Interviewer: What is the target, and where does the binder sit?

Designer: It is a globin from Alphaproteobacteria. A nanobody is modelled against a patch of helices and adjoining loops, where acidic side chains lie beside nonpolar ones. Every structure and binding effect here is computed, and none is measured.

Interviewer: The target sequence is: MDGALIEETFELAAELCEDLTPLVYARLFARHPDMEALFCMDPDQQVRGEMLSQVIRAMLDFVGNRQYGANLILSESMNHEGYGVSPAVFGTFFGVVAETLRDVLGQAWTPGIAGAWRELLEALEACVVDPTRS

The starting nanobody, numbered sequentially along its chain, is: QVQLQESGGGLVQAGGSLRLSCAASGIFKNVIFAAWYRQTPGKQRERIAIIFIFAGKKYVDSVKGRFTISRDDAKNTMYLQMNSLIPEDTAVYYCNLLNISGFKFRRFWGRGTQVTVSS

Co-folded model of the target and the binder:
């Protein structure tokens, strides 16, 4: 996958939107209403914020170093399972982030960017479902 | 809060070289990219070089082959090596850093350093 296009997506998004958080969570909760209940014990939204930081960090580290990023994704999936977030639900975060960025970028979401994100999402999904797959 | 400080600017003759430094105070963690911009009076800032944390470097055509961006994460410092300078490179040079925490983007700018290239 073309990691430069993944990182450029975030550069473009930052010019267009200061805070993706409400957009990502609105889309996540529409897709997984059960996850909203998990955050009812999060009065300062600290778990919500920390979870998002780890998702973004895992994506960027995976782009830079496939082996390190895969280990980070596995570790974060197991940590979130301890909070009641299944690996399958954790894996949907990546797709939700990509869909949110597509909507934010609009016309800037070029076919090249779309292809890079499709390849990234496929690789990330394989790591979450089958952690022995590189 | 990240504060950025550029250094290394000054007056140089055409054909000469300068190395700009951008020191970051505070947290360098969660940086998506660091970049150099330049601005001449009456014009908008132009991004001339960008270094992503993992995926590499990009340059605008006007500086490609002459300028090199680099970073030293242990020192929280970014550099711009400028070679074969021409008078058209005269500008105020700014470092820029994009950070993300959660999904909130934070963009930080340095105060700028003047580069003047005499013919």

Which way does affinity move with N30T, G102V and R107K together?

Designer: Downward, in the prediction, with no reliable pose. Originally, binder N30 in CDR1 grazes target R57. In CDR3, the G102 backbone hydrogen-bonds to target S53, and R107 forms a salt bridge with target E15. Valine might crowd that backbone, but no mutation can be singled out.

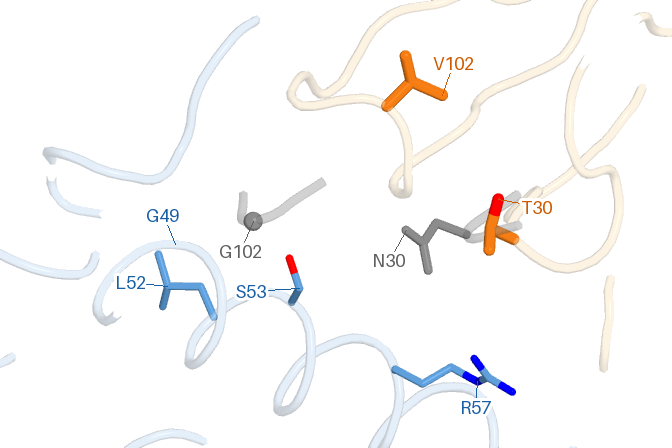
G102V and N30T are laid onto the earlier pose near target S53 and R57, with old side chains gray, new ones orange and target residues blue. Each close-up shows one of several predicted models, with close polar atoms joined by dashes; the text counts only contacts that most of the models share.

Interviewer: Is L98I harmful or helpful?

Designer: Harmful, the prediction suggests. Binder L98 in CDR3 rests against target A14, and with isoleucine the complex cannot be placed confidently. Both are equally large, so branching nearer the backbone may spoil the fit.

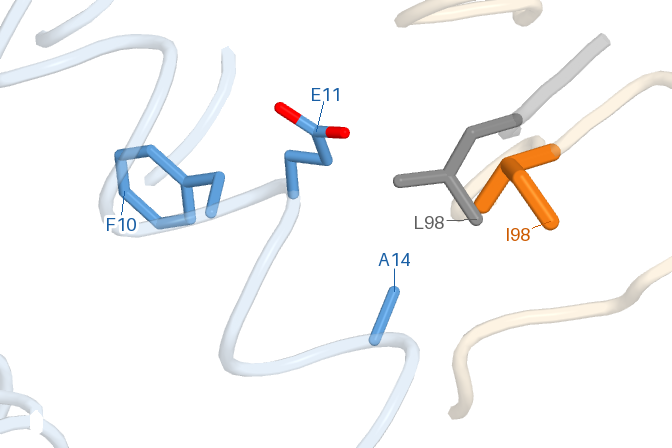
L98I is shown with target F10, E11 and A14.

Interviewer: Is binding lower or higher after G56R?

Designer: Neither; predicted binding is essentially the same. The CDR2 glycine has no stable contact, while arginine lies against target A4 and forms a salt bridge with target E7. Binder F52 and K58 also pick up target E11. The charges suit each other, yet bring no clear gain, so the starting design stays.

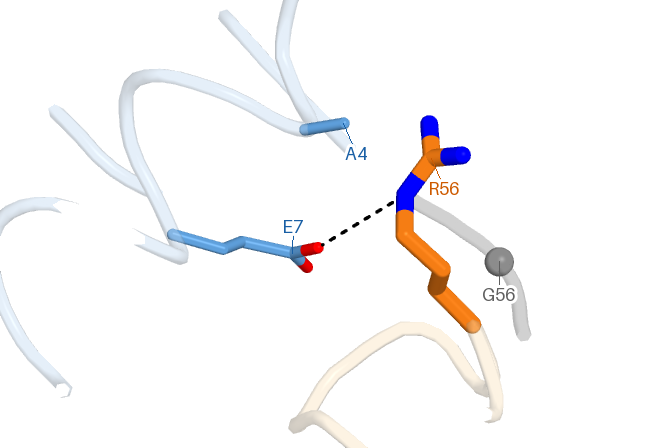
G56R is shown with target A4 and E7.

Interviewer: Is the binder improved by F52S?

Designer: It appears not; the prediction hardly changes. In CDR2, a ring resting on target E7 gives way to a hydrogen bond with it, and binder F33 now touches E7 too. The exchange seems even, and it is not kept.

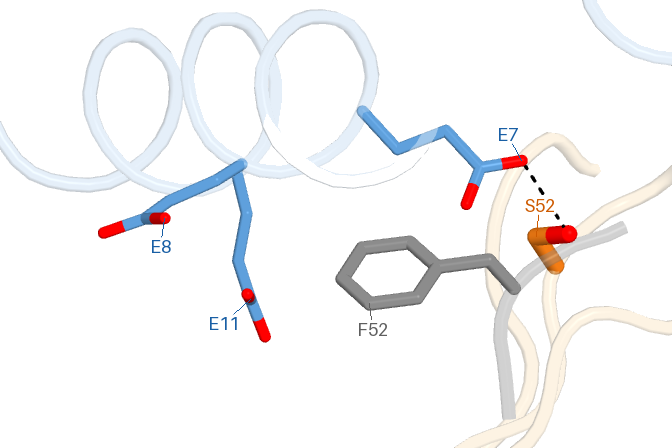
F52S is shown with target E7, E8 and E11.

Interviewer: Suppose someone swaps in G56R, I100L and F103G. Is that an upgrade?

Designer: Yes, a predicted upgrade, and the new running best. Binder R56 again pairs with target E7. In CDR3, I100 only brushes target I56, whereas leucine nestles against target S53 and I56, with a backbone hydrogen bond to target R57.

Binder position 103 gives up its ring's packing against target L20, T21, L52 and I56. As glycine, it keeps the backbone hydrogen bond to L20 and adds bonds to target G49 and S53. The loop may settle closer, though the mutations share the credit.

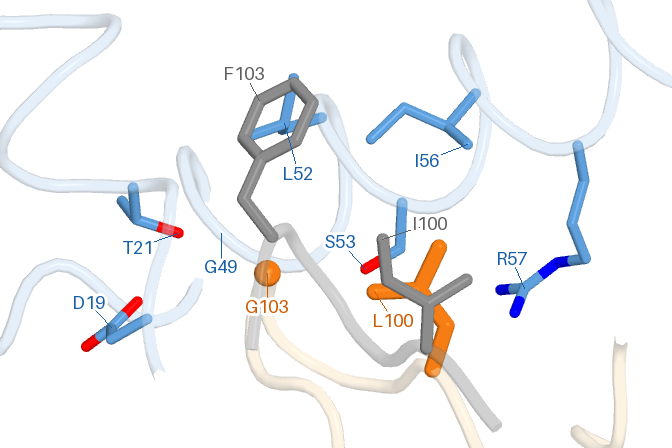
F103G and I100L are shown with target T21, G49, S53, I56 and R57.

Interviewer: How does N30Q compare with the running best?

Designer: It probably matches it in predicted binding. Either amide only skims target R57, so the extra length appears to add nothing. Binder N30 stays.

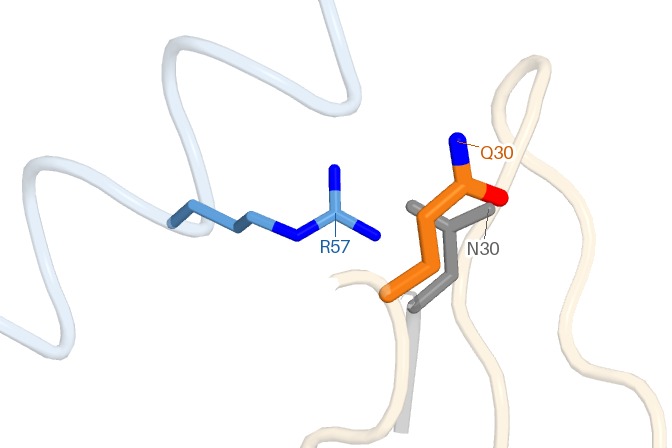
N30Q is shown with target R57.

Interviewer: Where does affinity go with I50V, F52Y and G103Y?

Designer: Sharply downward, as predicted. In CDR2, valine loses the contact I50 has with target E11, while tyrosine 52 stays on target E7 and trades packing against E11 for a hydrogen bond. Binder Y103 lies against target Q46 and G49 and bonds to T21, but loses glycine's bonds to L20, G49 and S53. Binder G102 also lets go of T21. That disrupted backbone network is a plausible cause, though it is not isolated.

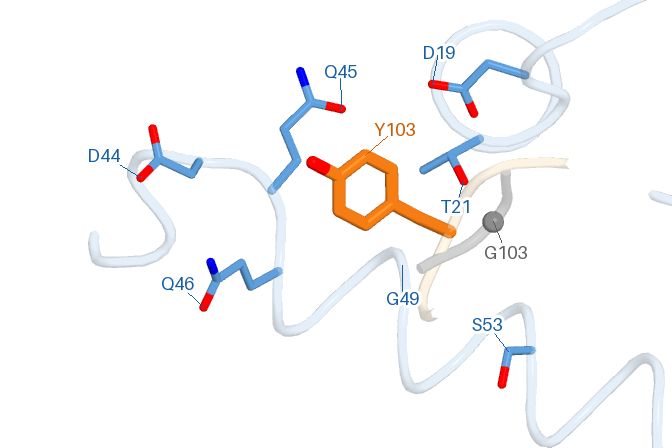
G103Y is shown with target T21, Q46, G49 and S53.

Interviewer: Do I50F, F52L and R107G help or harm?

Designer: They harm predicted binding. Binder positions 50 and 52 both largely lose their packing against target E11, though L52 still meets target E7. Glycine at binder 107 removes the salt bridge to target E15. New contacts with target R57 and N65 apparently cannot make up for the looser hold on these glutamates.

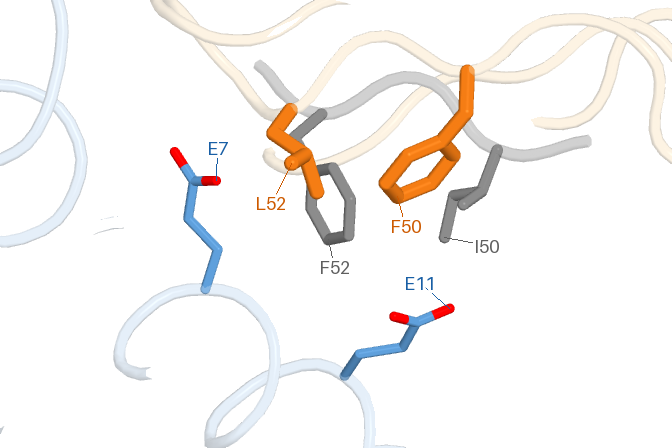
F52L and I50F are shown with target E7 and E11.

Interviewer: Does K104Y lower or raise binding?

Designer: It lowers it, in the model. This CDR3 lysine lies against target D19. Tyrosine keeps that contact and adds packing and a hydrogen bond with target E18, but binder F33, L100 and G103 lose contacts with target F10, S53 and G49, respectively. The ring may shift the loop, and it removes a positive charge beside acidic residues.

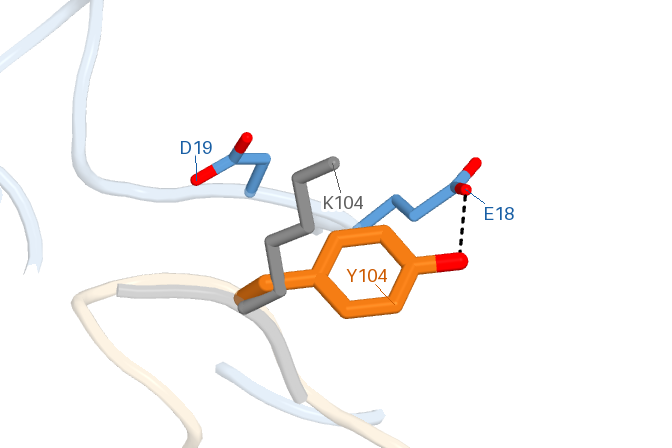
K104Y is shown with target E18 and D19.

Interviewer: Do I32L, F54A and K57T improve the binder?

Designer: It appears not; predicted binding holds level, so none is carried forward. In CDR1, either residue at 32 touches target L60. In CDR2, alanine 54 gives up the ring's contacts with target L60, D61 and N65, only grazing target E7 and G64. Binder 57 has no lasting contact either way.

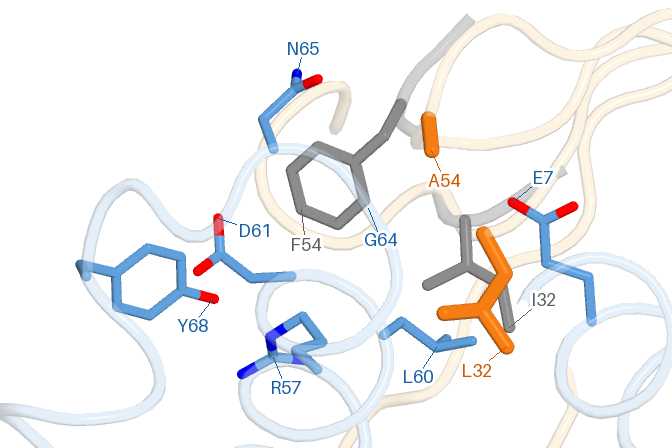
F54A and I32L are shown with target E7, L60, D61, G64 and N65.

Interviewer: Would swapping in F33M be an upgrade?

Designer: No, the prediction is more of a wash. Methionine covers target F10 and E11 as the CDR1 phenylalanine does, and binder R56 gains a hydrogen bond to the backbone of target V63. Nonpolar bulk seems sufficient here, but F33 stays.

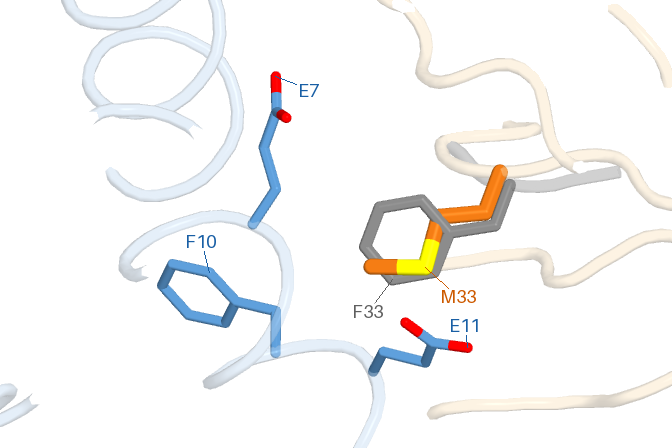
F33M is shown with target E7, F10 and E11.

Interviewer: How does F54A alone fare against the running best?

Designer: It is predicted to outperform it, and becomes the running best. The binder's ring leaves target L60, D61 and N65, and alanine sits against target G64. A small side chain may let CDR2 approach more comfortably. Since F54A with I32L and K57T comes out level, those companions may offset its benefit.

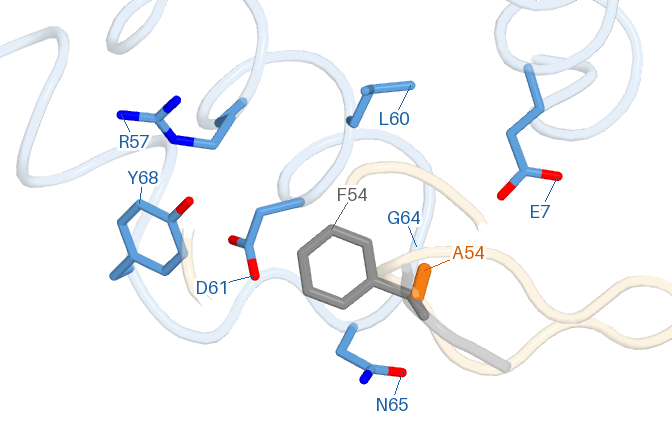
F54A is shown with target L60, D61, G64 and N65.

Interviewer: Which direction does affinity take with F52N?

Designer: Neither; predicted affinity stays put, and F52 remains. Asparagine touches and hydrogen-bonds to target E7 but leaves E11. Binder F33 gains target E7, binder I53 gains target R57, and binder R56 bonds to target V63 while losing A4. These shifts seem to cancel.

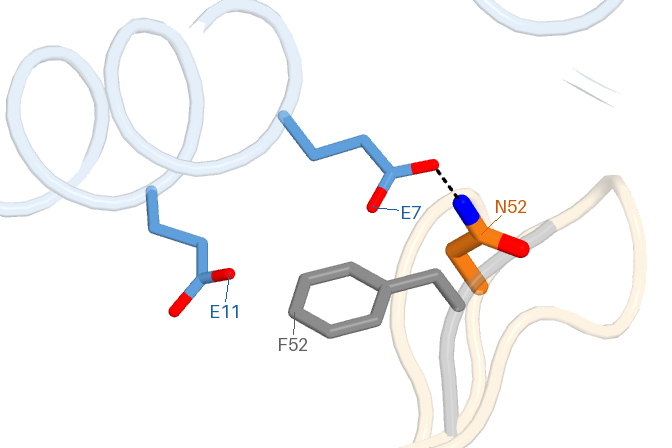
F52N is shown with target E7 and E11.

Interviewer: Is N30D helpful or harmful?

Designer: Neither, going by the prediction. Binder N30 now hydrogen-bonds to target R57, and aspartate turns that into a salt bridge. The cost of stripping water from the charges may cancel their attraction. Asparagine is retained.

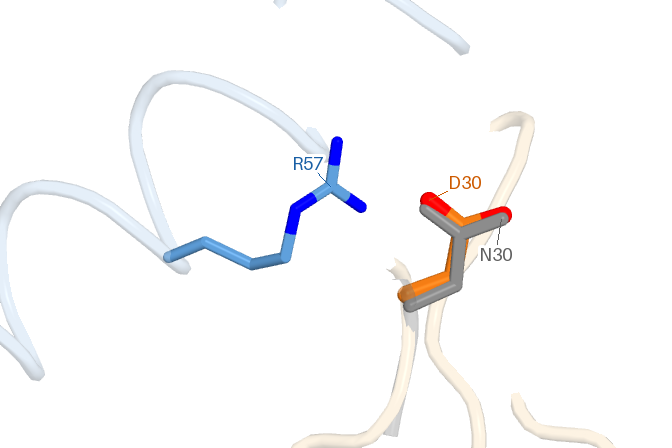
N30D is shown with target R57.

Interviewer: Is binding higher or lower with R56L, G103F and R107N?

Designer: Far lower, as computed, and no trustworthy pose emerges. The binder loses the charges that pair with target E7 and E15, and a ring replaces the glycine bonded to target L20, G49 and S53. The starting design accommodates F103, so the ring alone may not explain this.

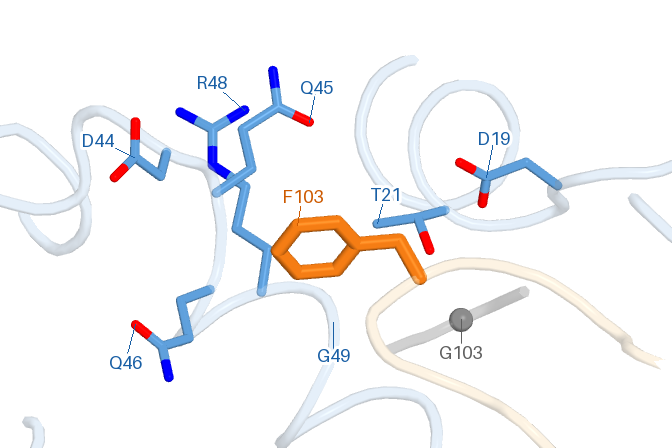
G103F is shown with target D19, T21, Q46 and G49.

Interviewer: Is the binder improved by F33Y, R56K and G103S?

Designer: It appears not; predicted binding worsens greatly. Binder Y33 loses the contact with target E11, and K56 touches target E7 without arginine's salt bridge. Binder S103 rests on target T21, with glycine's backbone bonds gone. Contacts with target R57 and L60 disappear too. Each mutation looks modest, but together they seem to unseat all the binding loops.

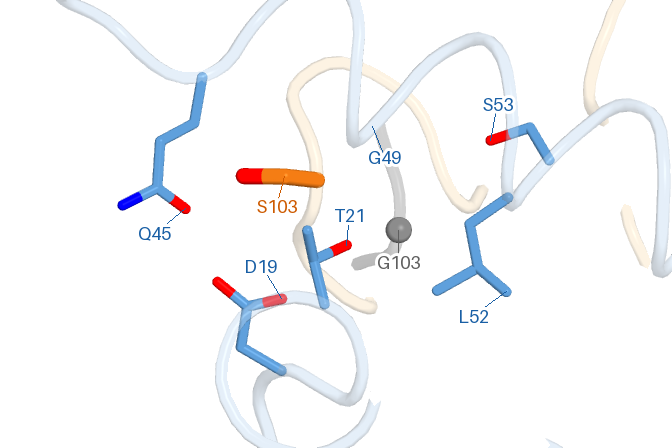
G103S is shown with target T21, G49 and S53.

Interviewer: Suppose F52S goes into the current running best. Is that an upgrade?

Designer: Yes, a predicted upgrade, and it is kept. Serine replaces packing against target E7 and E11 with a hydrogen bond to E7. Binder F33 reaches E7, while binder R56 gains target G3 and a bond to the V63 backbone. The same mutation is neutral in the starting design, so it may depend on changes such as R56 and A54 nearby. Asparagine makes similar contacts without a gain, so contacts alone do not explain it.

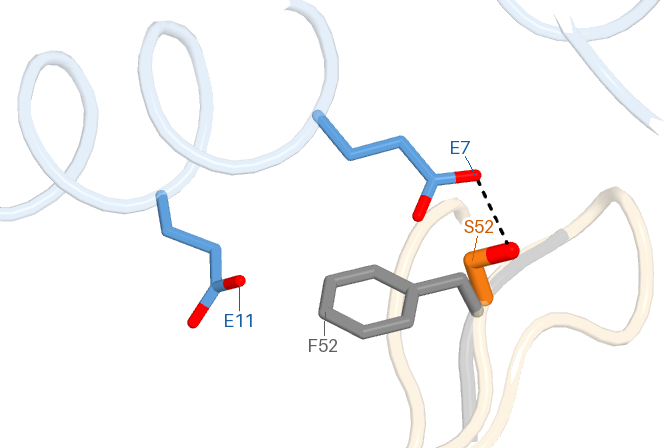
F52S is shown with target E7 and E11.

Interviewer: How do F33D, L98F and F105Y compare with the running best?

Designer: They are predicted to underperform it by a wide margin. Binder D33 replaces packing against target E7, F10 and E11 with a negative charge beside E11, and binder K58 loses its salt bridge there. Binder F98 still meets target A14. In CDR3, Y105 keeps target A14, L20 and the backbone bond to E18, but loses A13. Repulsion is a likely contributor, though the effects cannot be separated.

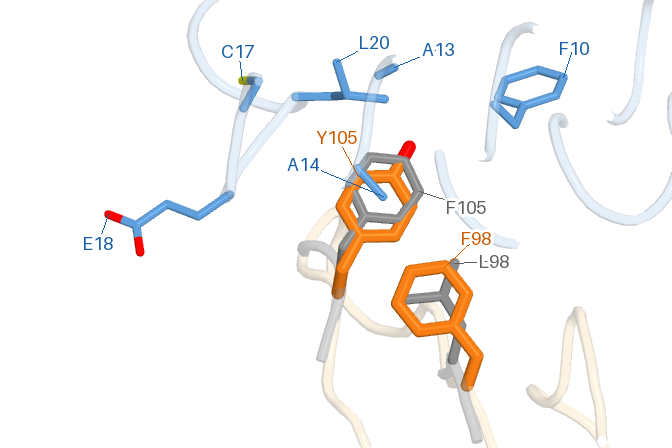
F105Y and L98F are shown with target F10, A13, A14, E18 and L20.

Interviewer: Which design is best overall?

Designer: The one carrying F52S, F54A, G56R, I100L and F103G, predicted to bind far better than the start, with a confidently modelled interface. Its sequence is: QVQLQESGGGLVQAGGSLRLSCAASGIFKNVIFAAWYRQTPGKQRERIAIISIAARKKYVDSVKGRFTISRDDAKNTMYLQMNSLIPEDTAVYYCNLLNLSGGKFRRFWGRGTQVTVSS

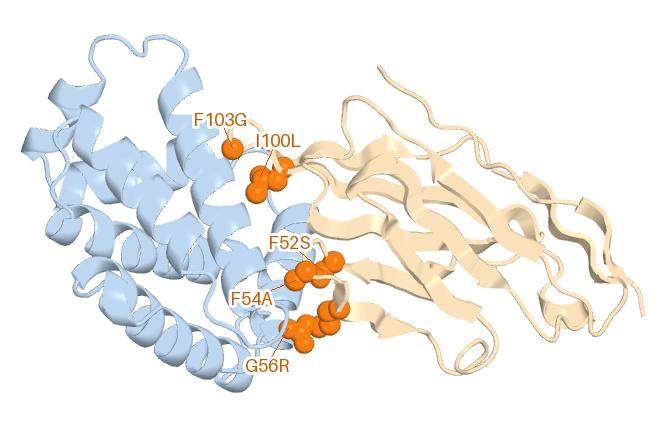
The final complex is shown with the target pale blue, the binder pale orange and side chains that differ from the start as orange spheres.

Interviewer: What does this target want from a binder?

Designer: The predictions favor positive charges facing its glutamates: binder R56 at target E7, framework R47 and CDR2 K58 at E11, and R107 at E15. They favor nonpolar packing from binder F33 over target F10 and E11, L98 on A14, L100 on I56, and F105 on A13, A14 and L20.

Small residues suit the close approaches: binder S52 at target E7 in this setting, A54 at target G64, and glycines at 102 and 103, whose backbones bond around target L20, T21, G49 and S53. Binder position 30 tolerates several polar side chains.

The predictions argue against isoleucine at binder 98 and tyrosine at 104. Less certainly, since these come in combinations, they discourage an acid at 33, replacing the glycines at 102 and 103, or giving up the arginines. An added contact is not enough if the rest of the interface loosens.